Designing a nanobody against a Halomonadaceae cation transporter

This site poses a problem of mixed chemistry. Its strands present greasy methionine, isoleucine and valine side chains among polar asparagines and glutamines, next to a loop bearing an aspartate. A binder must cover the nonpolar surface without leaving polar groups buried and unpaired. All structures and binding effects described here are computed, and however reasonable they look, none has been measured.

The target sequence is: MSMINTIQAHVIGASRYEVEGIKGAKLIIMNEADPTNDNLFGFQTSTMSAPYEMVDRIRELNPRLPGNLELDVEIRASQGKVTMHAIAVREASVSGRSRQADAKPDAASGKTS

The starting nanobody sequence is: QVQLVESGGGLVQAGGSLRLSCAASGSISIYAIWGWYRQAPGKQRELVAAIGGNGKTIYADSVKGRFTLSRDNAKNTVYLQMNSLKPEDTAVYYCNVLLFQEYWGQGTQVTVSS

Modelled complex:
């Protein structure tokens, strides 16, 4: 069970790995520290899993990092848990650039029957 | 600081309906994933439904076709419409918000009598 959601994230970088035969990548995302955590001040980082090829895709995109990127994220529900996986990356509309705000294709067309 | 408050739970007869609400007390990113989870006595918490920033929804197979999740962005609130309720839907229902940080509500009891 899954869905794809599009988000913007402040990406610091990406890395890829091969550990015990498993290939993958991680996006390193900066966000404000959780204000309820007294042991934390400033910004904190989170990681989001991605396919191994994501590093190549970001290299081809050649964005300015750190910076905002638009991500397609696969949201999966399995065993009562939600997991998030970045599956695509694009240049984002940084504040003041809303080029995709009204130009959405007709998502309800159902052509993919 | 974000707090999630669930409401709308209660006792209902099988075949009945309830509408749960979850309102956030602080700012929530438009990209956040809102979810409803439930936990029945003696069972693990399970995902019931989730709605993303694009308005797409996912449902557990056990509730598909009976439950509808919707969001009111202006009120910073999500709703779970629960129709055709069954005794096995009896549980504490929890609201969840996820993006880079995760927030949980305190839960609301739903009891469906046979």

Numbering runs sequentially along each chain, without an antibody scheme. Mutations are always in the binder, and target residues are labelled as such. Each trial is built on and compared with the reference, the best design so far.

At the start, CDR1 residue Y31 rests on target I7 and Q8, and I33 on target I75. In CDR2, N54 hydrogen-bonds to target I4 and N5, while I58 lies against target M1 and M3. Framework L47 meets target V82. In CDR3, L98 covers target V82 and M84, F100 sits among target I7, A9, I29, N31 and M48, and Q101 reaches target E32 and D34.

1. What follows from Y31W in CDR1 together with L99F in CDR3? Result: the pair is predicted to be neutral, and the reference stands. W31 keeps the contact with target Q8 but gives up target I7. L99 only grazes target I7 and M84, and F99 only grazes target Q8, so the added aromatic bulk finds little new surface to cover.

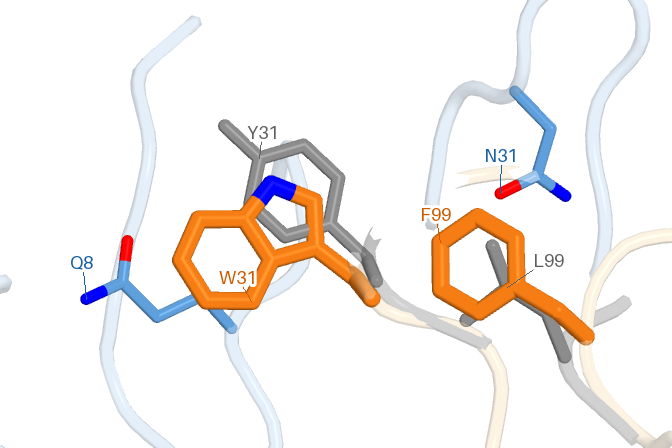
Y31W and L99F near target Q8 and N31, with the old binder laid onto the new pose; old side chains are gray, new ones orange and target residues blue. Dashes in these pictures mark polar contacts in a single prediction; the description keeps to bonds found in a majority of the models.

2. How does the binder respond to L98A and F100S, both in CDR3? Result: predicted affinity is lower, and neither is kept. The variant cannot be placed on the target with confidence, so its contacts are unknown. Removing the leucine from target V82 and M84 and the ring from the patch around target I29 and M48 probably costs too much packing, though the two effects cannot be separated.

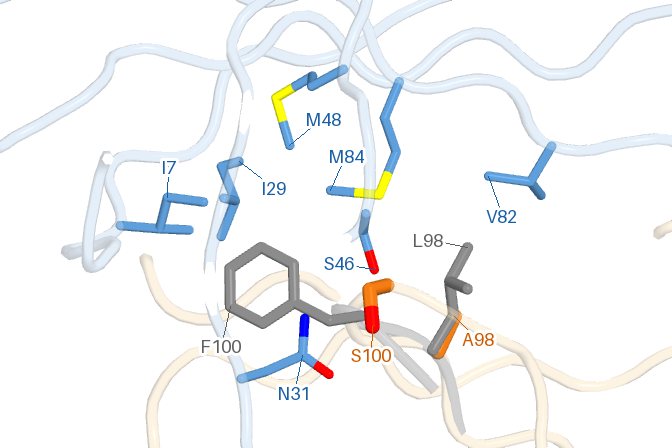
F100S and L98A laid onto the earlier design's pose, with target I7, I29, M48, V82 and M84.

3. What happens with Y31H in CDR1 and K56R in CDR2? Result: predicted affinity is essentially unchanged, so the reference stays. H31 lies on target I7 and Q8 as tyrosine does, suggesting that this spot accepts different rings. R56 hydrogen-bonds to the backbone of target I4, where lysine merely brushes target M3, but the pair shows no net gain.

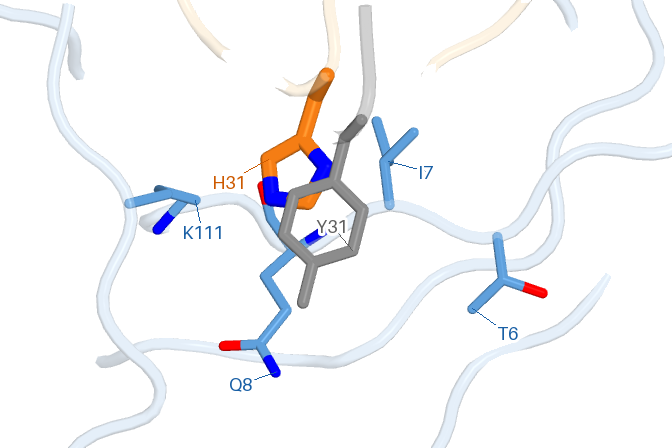
Y31H beside target T6, I7 and Q8.

4. What is the effect of G53S and I58L in CDR2? Result: the pair is predicted to be beneficial and becomes the reference. G53 hardly reaches target N5, whereas serine forms a hydrogen bond with it. L58 retains target M1 and M3 and adds target S2. A small hydroxyl suits an amide partner and leucine suits methionines, so either mutation could contribute.

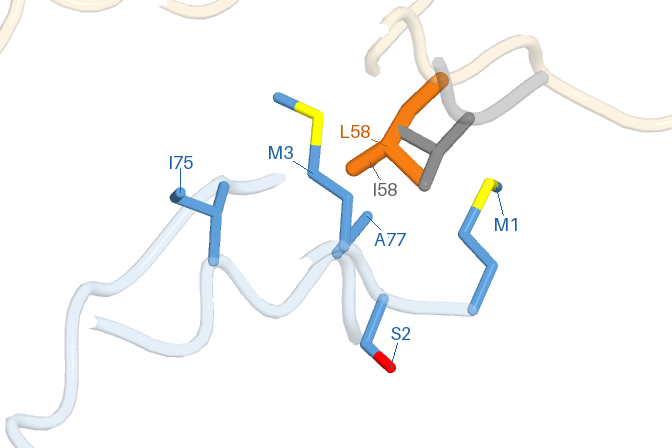
I58L with target M1, S2 and M3.

5. What comes of reversing one mutation, L58I, while making L98F in CDR3? Result: the predicted effect is neutral, and L58 and L98 remain. I58 loses target S2 but still covers target M1 and M3, while F98 meets target V82 and M84 just as leucine does. This hints that S53 matters more in trial 4, although F98 could be masking a loss at position 58.

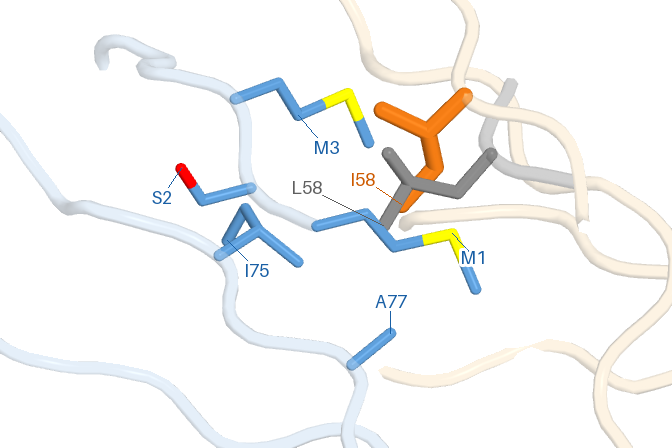
L58I with target M1, S2 and M3.

6. How do L99Y and Q101N in CDR3 fare? Result: predicted affinity is higher, and both are carried forward. Position 99 trades packing on target M84 for a hydrogen bond to the backbone of target Q8. Q101 scarcely touches target Q44 in this reference, while the shorter N101 bonds to the backbone of target E32 and rests on target D34. Binder F100 also takes over from L98 on target M84. Better placed polar groups are a plausible reason, with the credit undivided.

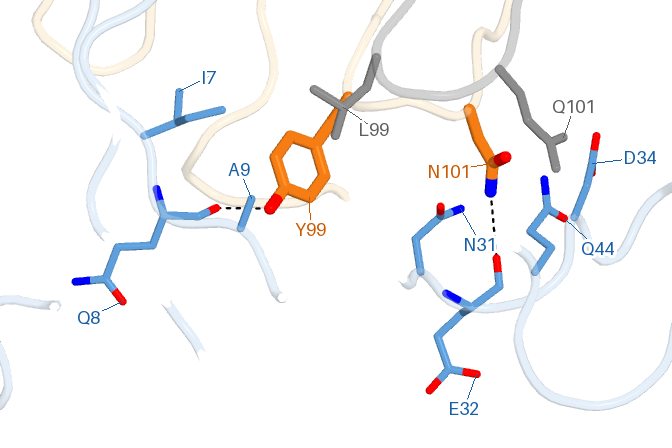
Q101N and L99Y with target Q8, E32, D34 and Q44.

7. What do Y99Q and Y103W do in CDR3? Result: they are predicted to be strongly deleterious and are dropped. Q99 loses the bond to target Q8 and barely reaches target M84. W103 lacks even the light touch of Y103 on target D34 and P35. Binder I33 and F100 both leave target M84, and F100 also leaves target S46, suggesting that the disturbance spreads to neighbouring packing.

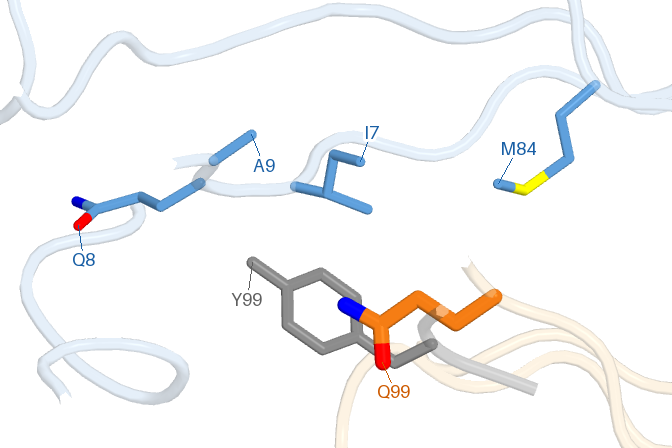
Y99Q near target I7, Q8, A9 and M84.

8. What follows from S53M and L58S in CDR2? Result: predicted affinity falls, and the reference is retained. The pose shifts. M53 lies along target T6, I7 and Q8 instead of bonding to target N5. S58 bonds to that asparagine and keeps target M3, but releases target M1 and S2. Although binder I33 and L47 find new contacts, N54 loses its bond to target N5, Y31 leaves target I7 and L47 leaves target V82. Swapping the polar and greasy roles seems to unsettle the fit.

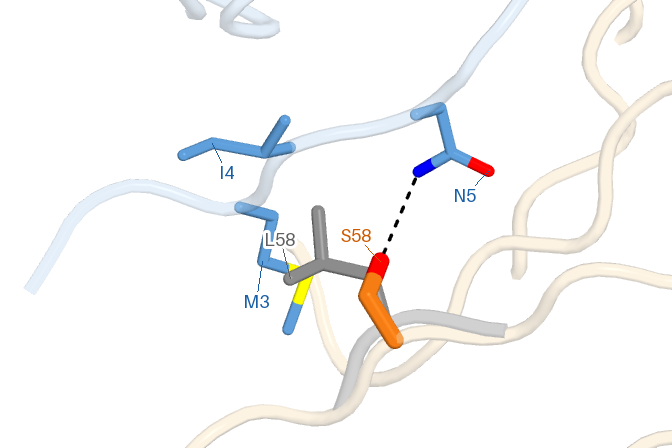
L58S with target M3, I4 and N5, the old binder laid onto the new pose.

9. What happens when T57K in CDR2 accompanies Y103W? Result: this pair is predicted to be deleterious and is set aside. Position 57 grazes target M3 before and after, and W103 just reaches target D34, so direct contacts explain little. Elsewhere, hydrophobic contacts rearrange and N101 loses its bond to target E32. Trial 7 shares W103 and the same reference, so its larger drop suggests a cost from Y99Q.

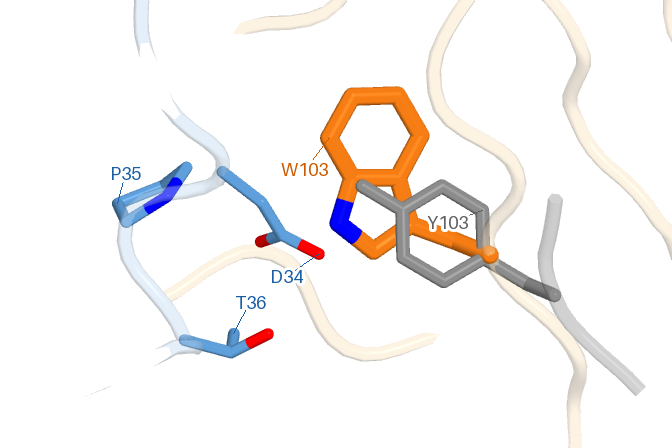
Y103W beside target D34, P35 and T36.

10. What is the effect of I33V in CDR1 with G52A in CDR2? Result: predicted affinity rises, giving a new reference. V33 keeps target I75 but lets go of target M84, as does binder F100. Where glycine makes only glancing contact, A52 packs against target M3 and N5. Its methyl group may fill a small gap, though the smaller valine may also ease the fit.

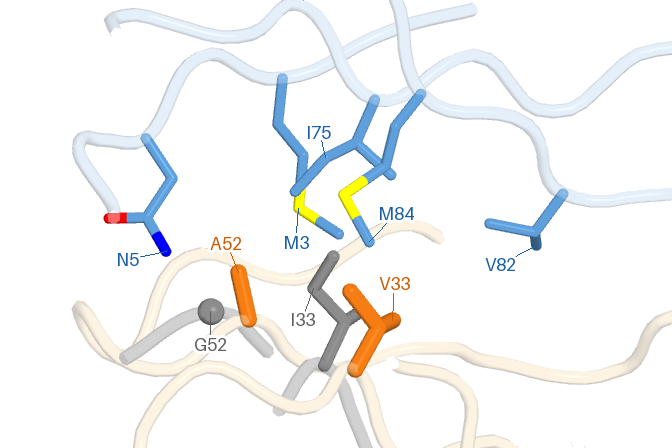
I33V and G52A with target M3, N5, I75 and M84.

11. How does the binder take K56N in CDR2 and L98K in CDR3? Result: the combination is predicted to be beneficial, and both join the reference. N56 still rests on target M3 and adds a bond to the backbone of target I4. K98 replaces packing on target V82 with a bond to its backbone. Binder Y31 now bonds to target Q8 in place of Y99, which settles onto target I7 and M84, while binder Q1 leaves target P35 and F100 leaves target A9. Pairing with free backbone groups may explain the gain, but neither mutation is tested alone.

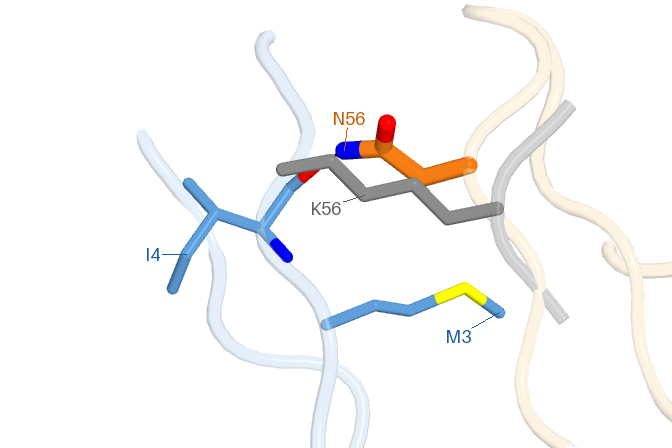
K56N with target M3 and I4.

12. What comes of T57M and L58R in CDR2? Result: predicted affinity is much lower, and the reference holds. No reliable pose emerges. T57 has little contact to lose, whereas L58 covers target M1, S2 and M3. A long, charged arginine is probably a poor match for those methionines, but M57 may share responsibility.

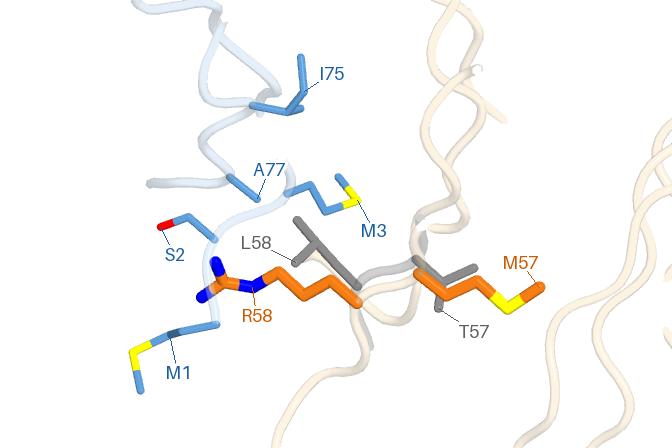
L58R and T57M with target M1, S2 and M3.

13. What do G26L in CDR1 and F100Q in CDR3 bring? Result: the predicted effect is deleterious, so both are discarded. L26 just grazes target T36, where glycine has no stable contact. Q100 bonds to target N31 and lies against target Q44 and S46, but abandons target I29 and M48. Binder N101 loses target D34 and Q44, and L47 loses target V82. As in trial 2, a polar residue seems a poor substitute for the ring.

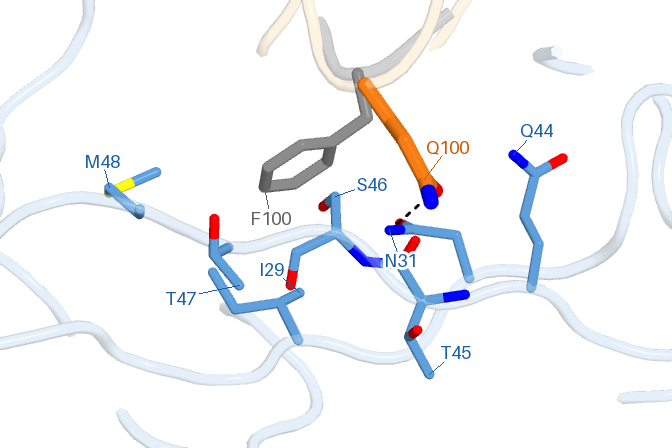
F100Q among target I29, N31, Q44, S46 and M48.

14. How do A52N in CDR2 and Y99L in CDR3 fare? Result: they are predicted to be strongly deleterious and are not kept. N52 stays on target M3 and bonds to the backbone of target I4, but binder N54 loses its bonds to target I4 and N5. L99 keeps target M84 without target I7, and Y31 exchanges its bond to target Q8 for one to target N5. The new asparagine may be displacing an established network.

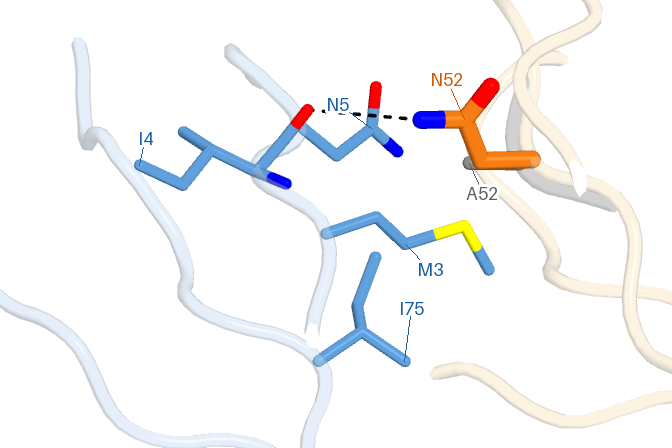
A52N with target M3, I4, N5 and I75.

15. What happens when A52N is paired instead with I30R in CDR1? Result: again, predicted affinity is much lower, and the reference stays. The pose shifts. R30 forms a salt bridge with target D102, where isoleucine has no lasting contact, and N52 bonds to target I4 and N5. Yet N54 again loses those same partners, and Y31 stops packing on target Q8. The repeated pattern points to A52N, suggesting that position 52 has little room to spare.

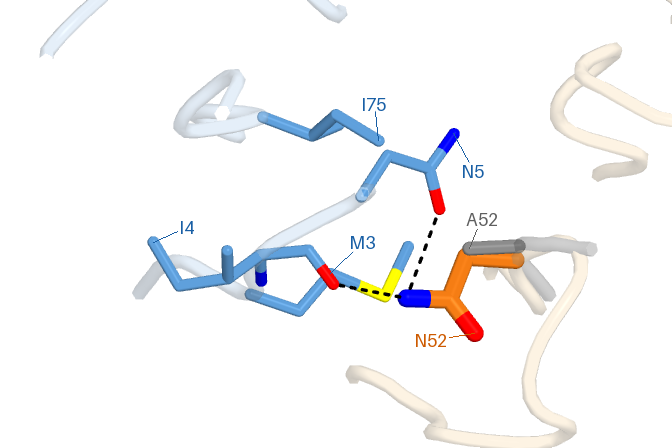
A52N, in the I30R variant, with target M3, I4, N5 and I75.

16. What follows from S27D in CDR1 and S53T in CDR2? Result: a strongly deleterious effect is predicted, and the reference is unchanged. Position 27 makes no stable contact either way, and T53 keeps the bond to target N5, so direct contacts do not explain the drop. Binder Y31 loses target I7 and Q8 entirely, despite new bonds from A32, N54 and Y99. The extra methyl or the new charge may disturb the loops.

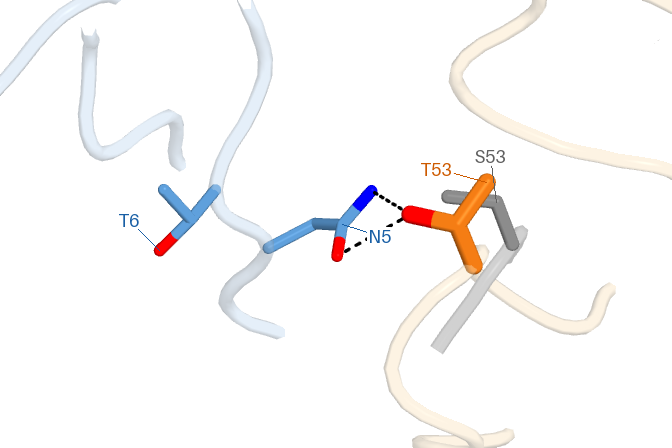
S53T with target N5 and T6.

The best design is the reference from trial 11, carrying I33V, G52A, G53S, K56N, I58L, L98K, L99Y and Q101N. Its predicted affinity is much higher than that of the starting nanobody, and its interface is modelled with confidence.

Its sequence is: QVQLVESGGGLVQAGGSLRLSCAASGSISIYAVWGWYRQAPGKQRELVAAIASNGNTLYADSVKGRFTLSRDNAKNTVYLQMNSLKPEDTAVYYCNVKYFNEYWGQGTQVTVSS

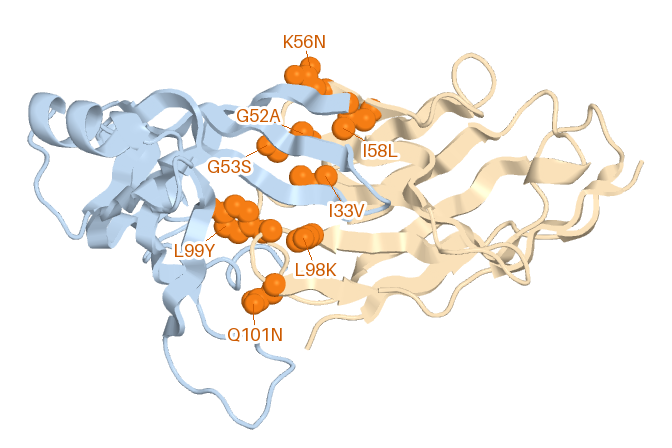
The final complex, with the target pale blue, the binder pale orange and side chains that differ from the start as orange spheres.

Against target M1 to N5, the predictions favor a compact CDR2: alanine at 52, serine at 53, asparagines at 54 and 56 to pair with the strand, and leucine or perhaps isoleucine at 58 to cover the methionines. In CDR3 they favor phenylalanine at 100 on target I29 and M48, tyrosine at 99 on target I7 and M84, and lysine at 98 reaching the backbone of target V82. Polar N101 and Y103 meet the region around target D34. A ring at 31 covers target I7 and Q8, while nonpolar V33 and L47 rest on target I75, A77 and V82.

Since mutations come in pairs, the cautions are inferences. The predictions disfavor larger residues at 52 and 53, polar or charged ones at 58 and 100, replacing Y99 with glutamine or leucine, and tryptophan at 103. They also warn against valuing a new hydrogen bond or salt bridge without checking which existing contacts it displaces.